Designing a minibinder for an Erysipelothrix ATPase

How do you cover a stretch of oily side chains when charged and polar groups lie among them? Nonpolar surface favors burial, while a charge taken out of water needs a partner. That is the problem posed by this largely helical site on an ATPase from an unclassified Erysipelothrix.

Here is the target: MTPKGIESIISSLQHDAQTEFNAQIETAHQKGEERYHEMIAETQNRIKNIEKNQKEECRHVYQRNVKRYQNEAQKSIDDLKHSFVSEVLSEALNNLQTMDDAMFVELLKNVLKRENGSQKPRIIVDKSRYEAALAALGTEYQVIQDEEMSSGFILNFKDYDIDYEFSHLFQYNKESFTKLALLHLFEESL

And here is our starting binder: MSSSSSSSIDLFISKNKPVLVSYLAAIRKRLDDDDDDDDDEEEEEEEINEFFKKEMKKAIKELGE

The two are predicted to dock like this:
């Protein structure tokens, strides 16, 4: 009888230990599963944020590149327009500079008529016009050539000069003539 | 020393603006008539330049009036 009483107590102690051990194992398993699901949720959020940030960055890079190409294309068009206008104005100046001698003398006489004052100027002309201007006006005016002067003339009065050098007239009016040319060739307002 | 008679220069420039506008209009008309048979670009340029010179001669005569 005593051995069976001791055996019953031992069996009860073993059962209590097994039950506690099994509860600890189940608790550890539950905590492990909770942690696993938390880690999955965290990872999914990190992936979602990474994808969102990458998509946004790609959109910004795309928009920035499109704007850059548009600006470069517009600049190239503007440079071409201004280059063409410069060529057209140079050609217009060349037409003014290559008028025949009869037309040049007529211009010079008409300007002298309008600048008529109490004194006669010295007439300074470019090298190519000297002989024509001298032949037409040399008996009435002192005609001087200037070998460094481009096409045109200068009226040298005692106290001042009047500059009709054609390149200077275009240079002085360059901004106005460029604006006119852009308007009439390309219909642009500046 | 400085010029006191800028009005004749201003008049010359004002006479040249209409000539320049007419020249630009002639160039614009040629550009708008873009013809694939424009092998005579040199001849067309000469025509436009002769038009410019004709208009300039007219403006010079008007300056004397």
């Amino acid at each position: 009888m005593t051995p069976k009483g001791i055996e019953s107590i031992i069996s009860s102690l073993q059962h209590d230990a097994q039950t506690e051990f099994n509860a600890q194992i189940e608790t550890a398993h539950q905590k492990g599963e909770e942690r696993y699901h938390e880690m999955i949720a965290e990872t999914q959020n990190r992936i979602k944020n990474i994808e969102k940030n990458q998509k946004e960055e790609c959109r910004h890079v795309y928009q920035r590149n499109v704007k850059r190409y548009q600006n470069e294309a517009q600049k190239s068009i503007d440079d071409l327009k201004h280059s063409f206008v410069s060529e057209v104005l140079s050609e217009a100046l060349n037409n003014l500079q290559t008028m025949d001698d009869a037309m040049f003398v007529e211009l010079l006489k008409n300007v002298l008529k309008r600048e008529n004052g109490s004194q006669k100027p010295r007439i300074i002309v470019d090298k190519s016009r000297y002989e024509a201007a001298l032949a037409a006006l040399g008996t009435e005016y002192q005609v001087i050539q200037d070998e460094e002067m481009s096409s045109g003339f200068i009226l040298n009065f005692k106290d001042y000069d009047i500059d009709y050098e054609f390149s200077h007239l275009f240079q002085y009016n360059k901004e106005s003539f460029t604006k006119l040319a852009l308007l009439h060739l390309f219909e642009e307002s500046l | 020393m400085s010029s006191s008679s800028s009005s004749s220069i201003d008049l010359f420039i004002s006479k040249n603006k209409p000539v320049l506008v007419s020249y630009l209009a002639a160039i614009r008309k040629r550009l708008d008539d873009d013809d694939d048979d424009d092998d005579d670009e040199e001849e067309e340029e000469e025509e436009i330049n002769e038009f410019f010179k004709k208009e300039m001669k007219k403006a010079i005569k008007e300056l004397g009036e």

Every structure and binding effect here is computed, not measured. The binder has 65 residues and meets the site with two helices; any residue numbered higher belongs to the target. Each step mutates the best design so far, which we call the parent.

1. For the binder carrying p.Lys15Leu + p.Leu24Phe, predicted association is favored over the parent. In the first helix, Leu24 rests against target Ala181, His184 and Leu185; phenylalanine keeps these and reaches Val88, Leu89 and Leu180, plausibly filling a nonpolar hollow. Position 15, previously without a lasting contact, only grazes target Leu107. We cannot divide the credit, and both mutations go forward.

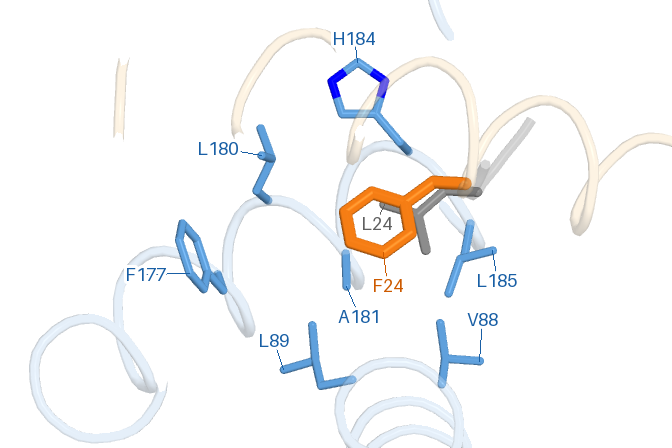
Here p.Leu24Phe lies near target Val88, Leu89 and His184, with the old side chain gray, the new one orange and target residues blue. In every panel, a dashed line is a polar contact in that particular model; the text follows the consensus of the predictions, so the two can differ.

2. The p.Ser8Phe + p.Val21Thr variant is predicted to associate less readily, so the parent stays. Early in the first helix, Phe8 adds target Val111, Glu115 and Ile162 to serine's contact with Tyr164. Thr21 keeps target His184 but loses Leu180. Crowding a charge with a ring, or putting a hydroxyl beside nonpolar surface, may outweigh the added packing.

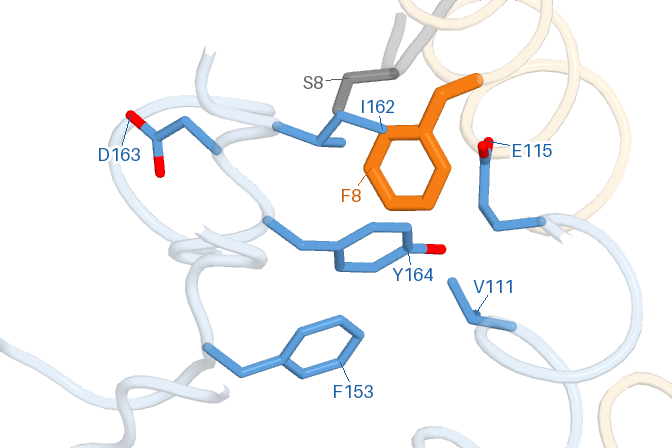
The p.Ser8Phe site, with target Val111, Glu115, Ile162 and Tyr164.

3. For p.Phe24Tyr + p.Leu63Tyr, the modelled interface binds far worse, and we drop both. In the parent, Phe24 occupies its hollow while Leu63, ending the second helix, lies against target Asn110 and Arg114. The variant cannot be placed reliably, so a penalty for burying the Tyr24 hydroxyl is only a hypothesis.

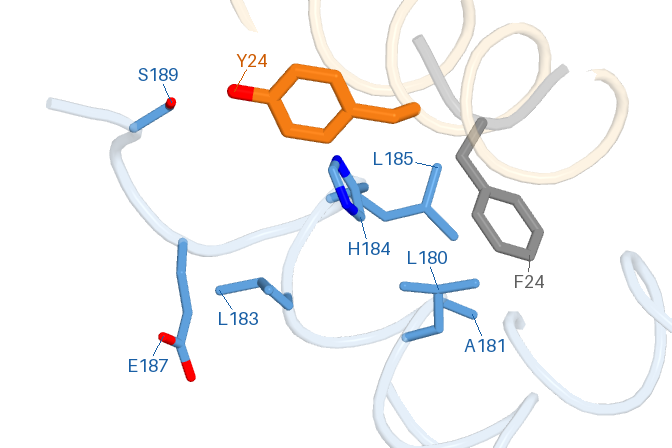
The p.Phe24Tyr mutation laid onto the parent's pose, near target Leu180, His184 and Leu185.

4. After p.Val21Leu + p.Ile60Thr, predicted binding is sharply reduced, and the parent stands. Val21 had touched target Leu180 and His184, and Ile60, in the second helix, Glu106 and Leu107. No trustworthy arrangement emerges for the variant. Threonine may give up useful nonpolar packing, or leucine may crowd its neighbors.

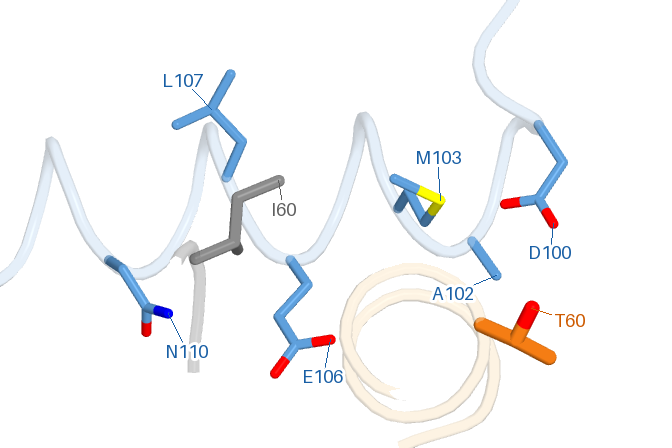
The p.Ile60Thr mutation laid onto the parent's pose, near target Met103, Glu106 and Leu107.

5. With p.Lys53Arg + p.Leu63His, computed association is strongly disfavored, and neither is kept. The parent's Lys53, in the second helix, leans on target Asn95 and hydrogen-bonds to Thr98. Arginine preserves the charge but changes its shape, while histidine brings polarity beside target Asn110 and Arg114. Without a dependable structure, the cause remains open.

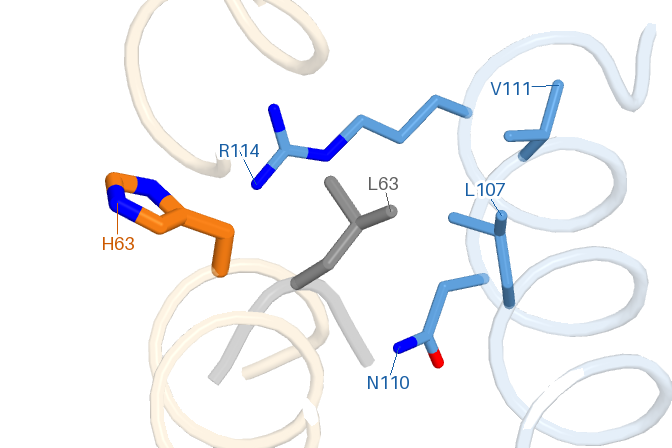
The p.Leu63His site, with target Asn110, Val111 and Arg114.

6. The p.Ile9Lys + p.Asn16Leu variant is expected to associate more readily than the parent. In the first helix, Asn16 merely brushes target Leu96, whereas leucine settles against Phe170 and Phe177, rings that probably suit a hydrocarbon better than an amide. Lys9 also rests on target Tyr172, which isoleucine hardly reached. Either could contribute, and both enter the new parent.

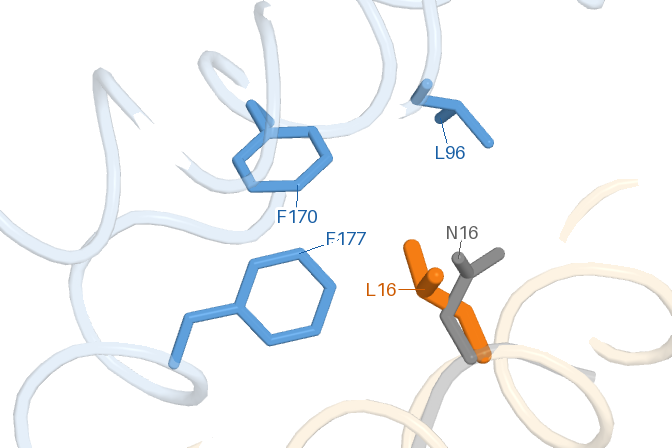
The p.Asn16Leu site, with target Leu96, Phe170 and Phe177.

7. For p.Ser8Asp + p.Lys53Met, the modelled interface binds much as before, so neither is adopted. Met53 trades lysine's hydrogen bond to target Thr98 for packing against Met99 and Met103. Asp8 loses target Ile162 and sets a negative charge near Glu115. A gain and a repulsion may be cancelling.

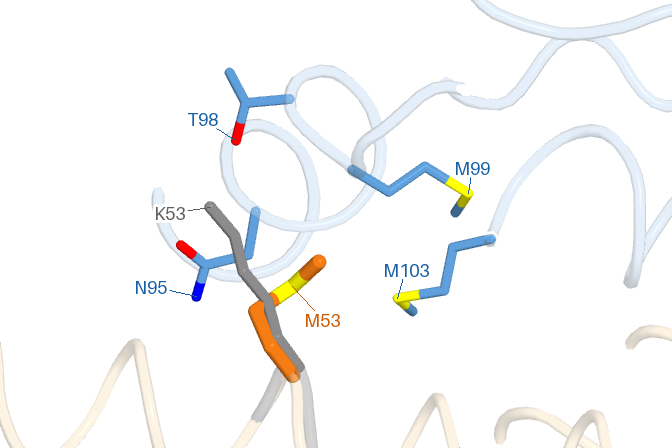
The p.Lys53Met site, with target Asn95, Thr98, Met99 and Met103.

8. After p.Phe12Met + p.Leu63His, predicted binding is essentially unchanged, and the parent stays. Met12, in the first helix, retains target Leu107, Tyr164 and Leu169 and exchanges Phe166 for Phe153. His63 only skims Asn110 and Arg114, where leucine had packed. Histidine is tolerated in this setting, so we should hesitate to blame it alone for step 5.

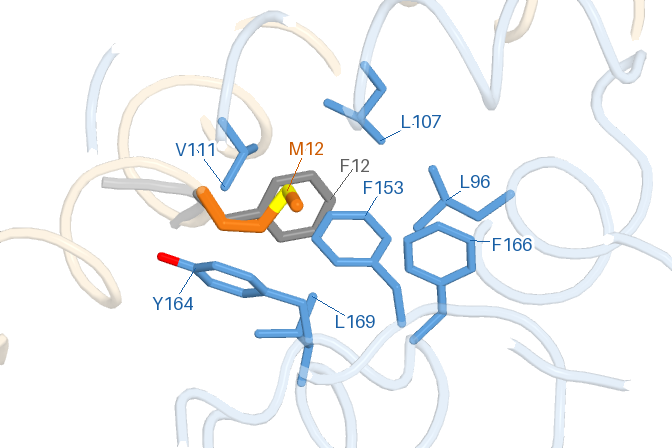
The p.Phe12Met site, with target Leu107, Phe153, Tyr164 and Leu169.

9. For the binder carrying p.Ile13Gln + p.Arg28His, computed association is on par with the parent, which we keep. Gln13 gives up target Phe177 but hydrogen-bonds to Asn173. Farther along the first helix, His28 replaces arginine's salt bridge to target Glu188 and bonds to the His184 and Glu187 backbone with a bond to the Leu185 backbone. The new bonds may offset the losses.

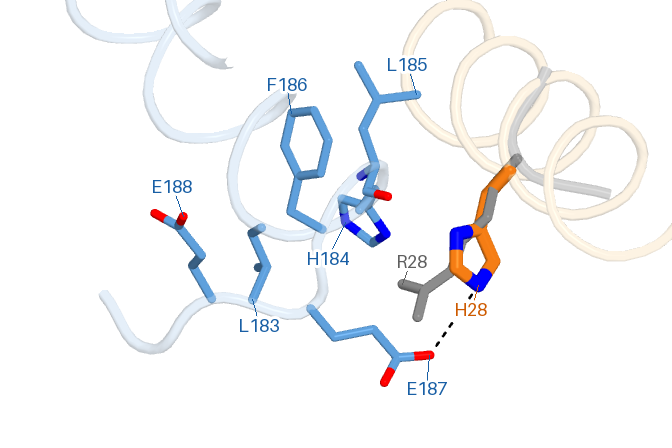
The p.Arg28His site, with target His184, Leu185, Glu187 and Glu188.

10. The p.Lys57Leu + p.Lys61Tyr variant is predicted to associate about as readily as the parent, and is set aside. On the second helix, Leu57 meets target Met103 just as lysine did, and Tyr61 firms up a glancing contact with Glu106. Lysine's hydrocarbon stem may already supply what is useful here.

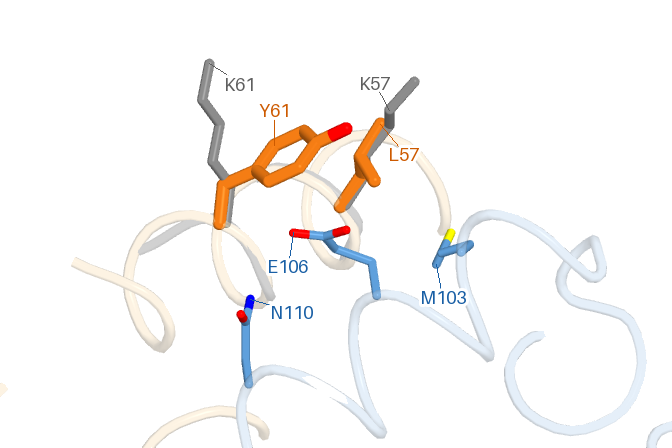
The p.Lys57Leu + p.Lys61Tyr sites, with target Met103, Glu106 and Asn110.

11. For p.Tyr23Phe + p.Leu31Phe, the modelled interface binds about equally well, so the parent remains. In the first helix, Phe23 keeps target Val88 and Ala92 and adds Glu91, while Phe31 loses leucine's contact with Phe84. The effects may cancel, or both may be small.

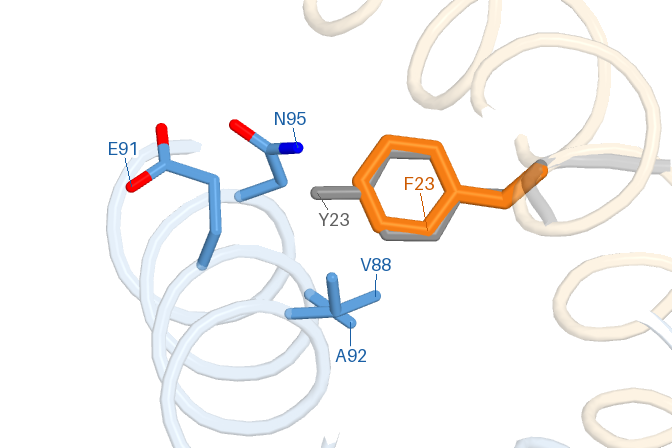
The p.Tyr23Phe site, with target Val88, Glu91 and Ala92.

12. After p.Phe12Gln + p.Leu63Tyr, predicted binding is about the same, and neither goes forward. Gln12 lets go of target Leu107, Tyr164, Phe166 and Leu169; the contacts do not explain why that costs so little. Tyr63 preserves leucine's contacts with Asn110, Val111 and Arg114. That points suspicion in step 3 toward Tyr24, although the parent differs.

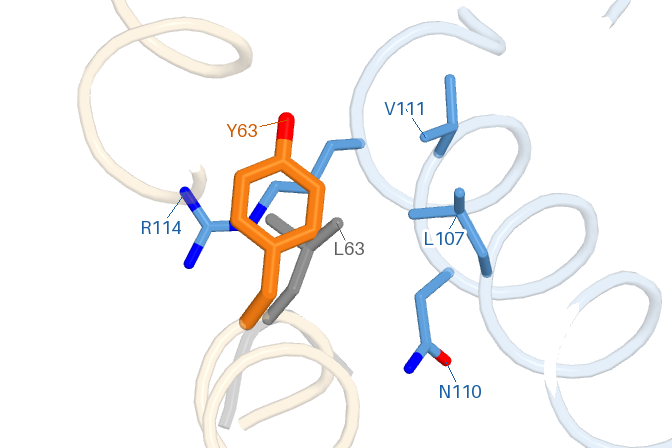
The p.Leu63Tyr site, with target Asn110, Val111 and Arg114.

13. With p.Phe24Leu + p.Leu63Met, computed association roughly matches the parent, which stays. Leu24 withdraws from target Val88 and Leu89 but holds Leu180, Ala181, His184 and Leu185; Met63 loses Arg114. The hollow apparently accepts either leucine or phenylalanine, which cautions us against crediting step 1 to the ring alone.

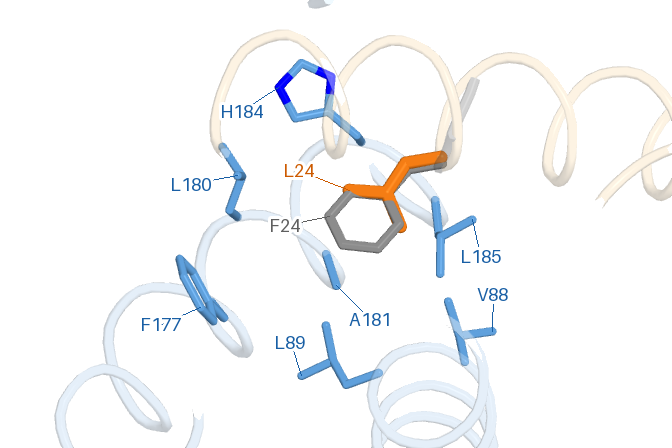
The p.Phe24Leu site, with target Val88, Leu89, Leu180 and Leu185.

14. The p.Ser8Ala + p.Tyr23Phe variant is predicted to associate more readily, and becomes the parent. Position 8 moves from target Ile162 and Tyr164 to Arg114 and Glu115, while binder Lys9 gains hydrogen bonds with Tyr164 and the Asp163 backbone. Phe23 again adds target Glu91, though binder Phe12 and Leu16 shed some aromatic contacts. Step 11 hints that alanine matters, perhaps by resettling the helix, but Phe31 could have masked a benefit there.

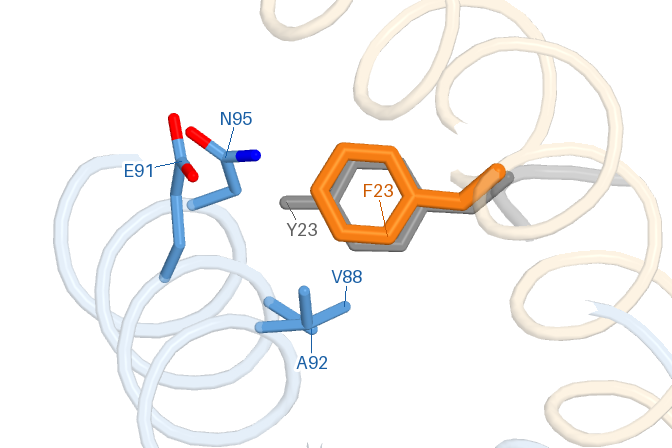
The p.Tyr23Phe site, with target Val88, Glu91, Ala92 and Asn95.

15. For p.Val21Ala + p.Glu65Gln, the modelled interface binds much like the parent's, and we take neither. Ala21 keeps target His184 and also meets Leu180, suggesting that a small side chain suffices. At the binder's tail, glutamate and glutamine alike scarcely reach target Arg114.

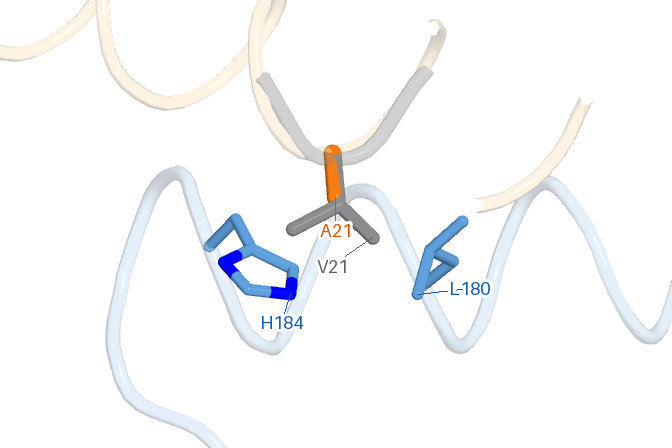
The p.Val21Ala site, with target Leu180 and His184.

16. After p.Asp32Glu + p.Glu45Lys, predicted binding is effectively unchanged, and the parent stands. Position 32, in the first helix, makes no lasting contact either way. In the second, Lys45 removes a like-charge pairing with target Glu91 but hardly engages it, perhaps because water screens these charges.

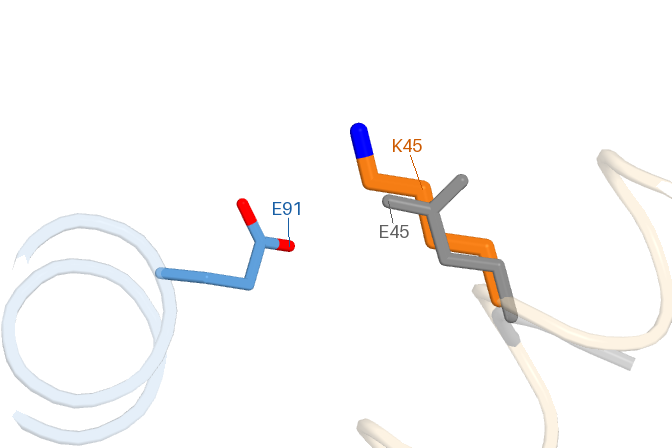
The p.Glu45Lys site, with target Glu91.

The best design therefore comes from step 14 and carries p.Ser8Ala + p.Ile9Lys + p.Lys15Leu + p.Asn16Leu + p.Tyr23Phe + p.Leu24Phe. It is predicted to bind far better than the start, with a confidently modelled interface.

Its sequence is: MSSSSSSAKDLFISLLKPVLVSFFAAIRKRLDDDDDDDDDEEEEEEEINEFFKKEMKKAIKELGE

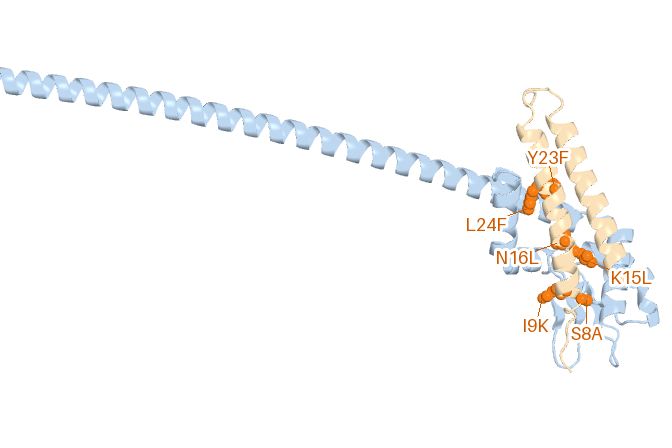
The whole final complex, with the target pale blue, the binder pale orange and side chains that differ from the start as orange spheres.

So what does this target want? The predictions favor a nonpolar face on the binder's first helix: Ile13 and Leu20 against target Phe177, with leucine nearby at 16; Phe23, Phe24 and Ile27 around target Val88; and Leu31 on Phe84. Leucine also serves at 24. They favor alanine at 8 alongside lysine at 9, and valine or alanine at 21. On the second helix, Phe52, Met56 and Ile60 cover the target from Ala92 to Leu107, while binder Lys17, Arg28, Asn49 and Lys53 supply hydrogen bonds across the interface.

Positions 12 and 63 appear permissive in the later parent, and extra packing at 61 or charge reversal at 45 brings no evident gain. The predictions argue against a bulky ring at 8, threonine or leucine at 21, tyrosine at 24, arginine at 53 and threonine at 60. Each of those came with a second mutation, so each warning remains an inference.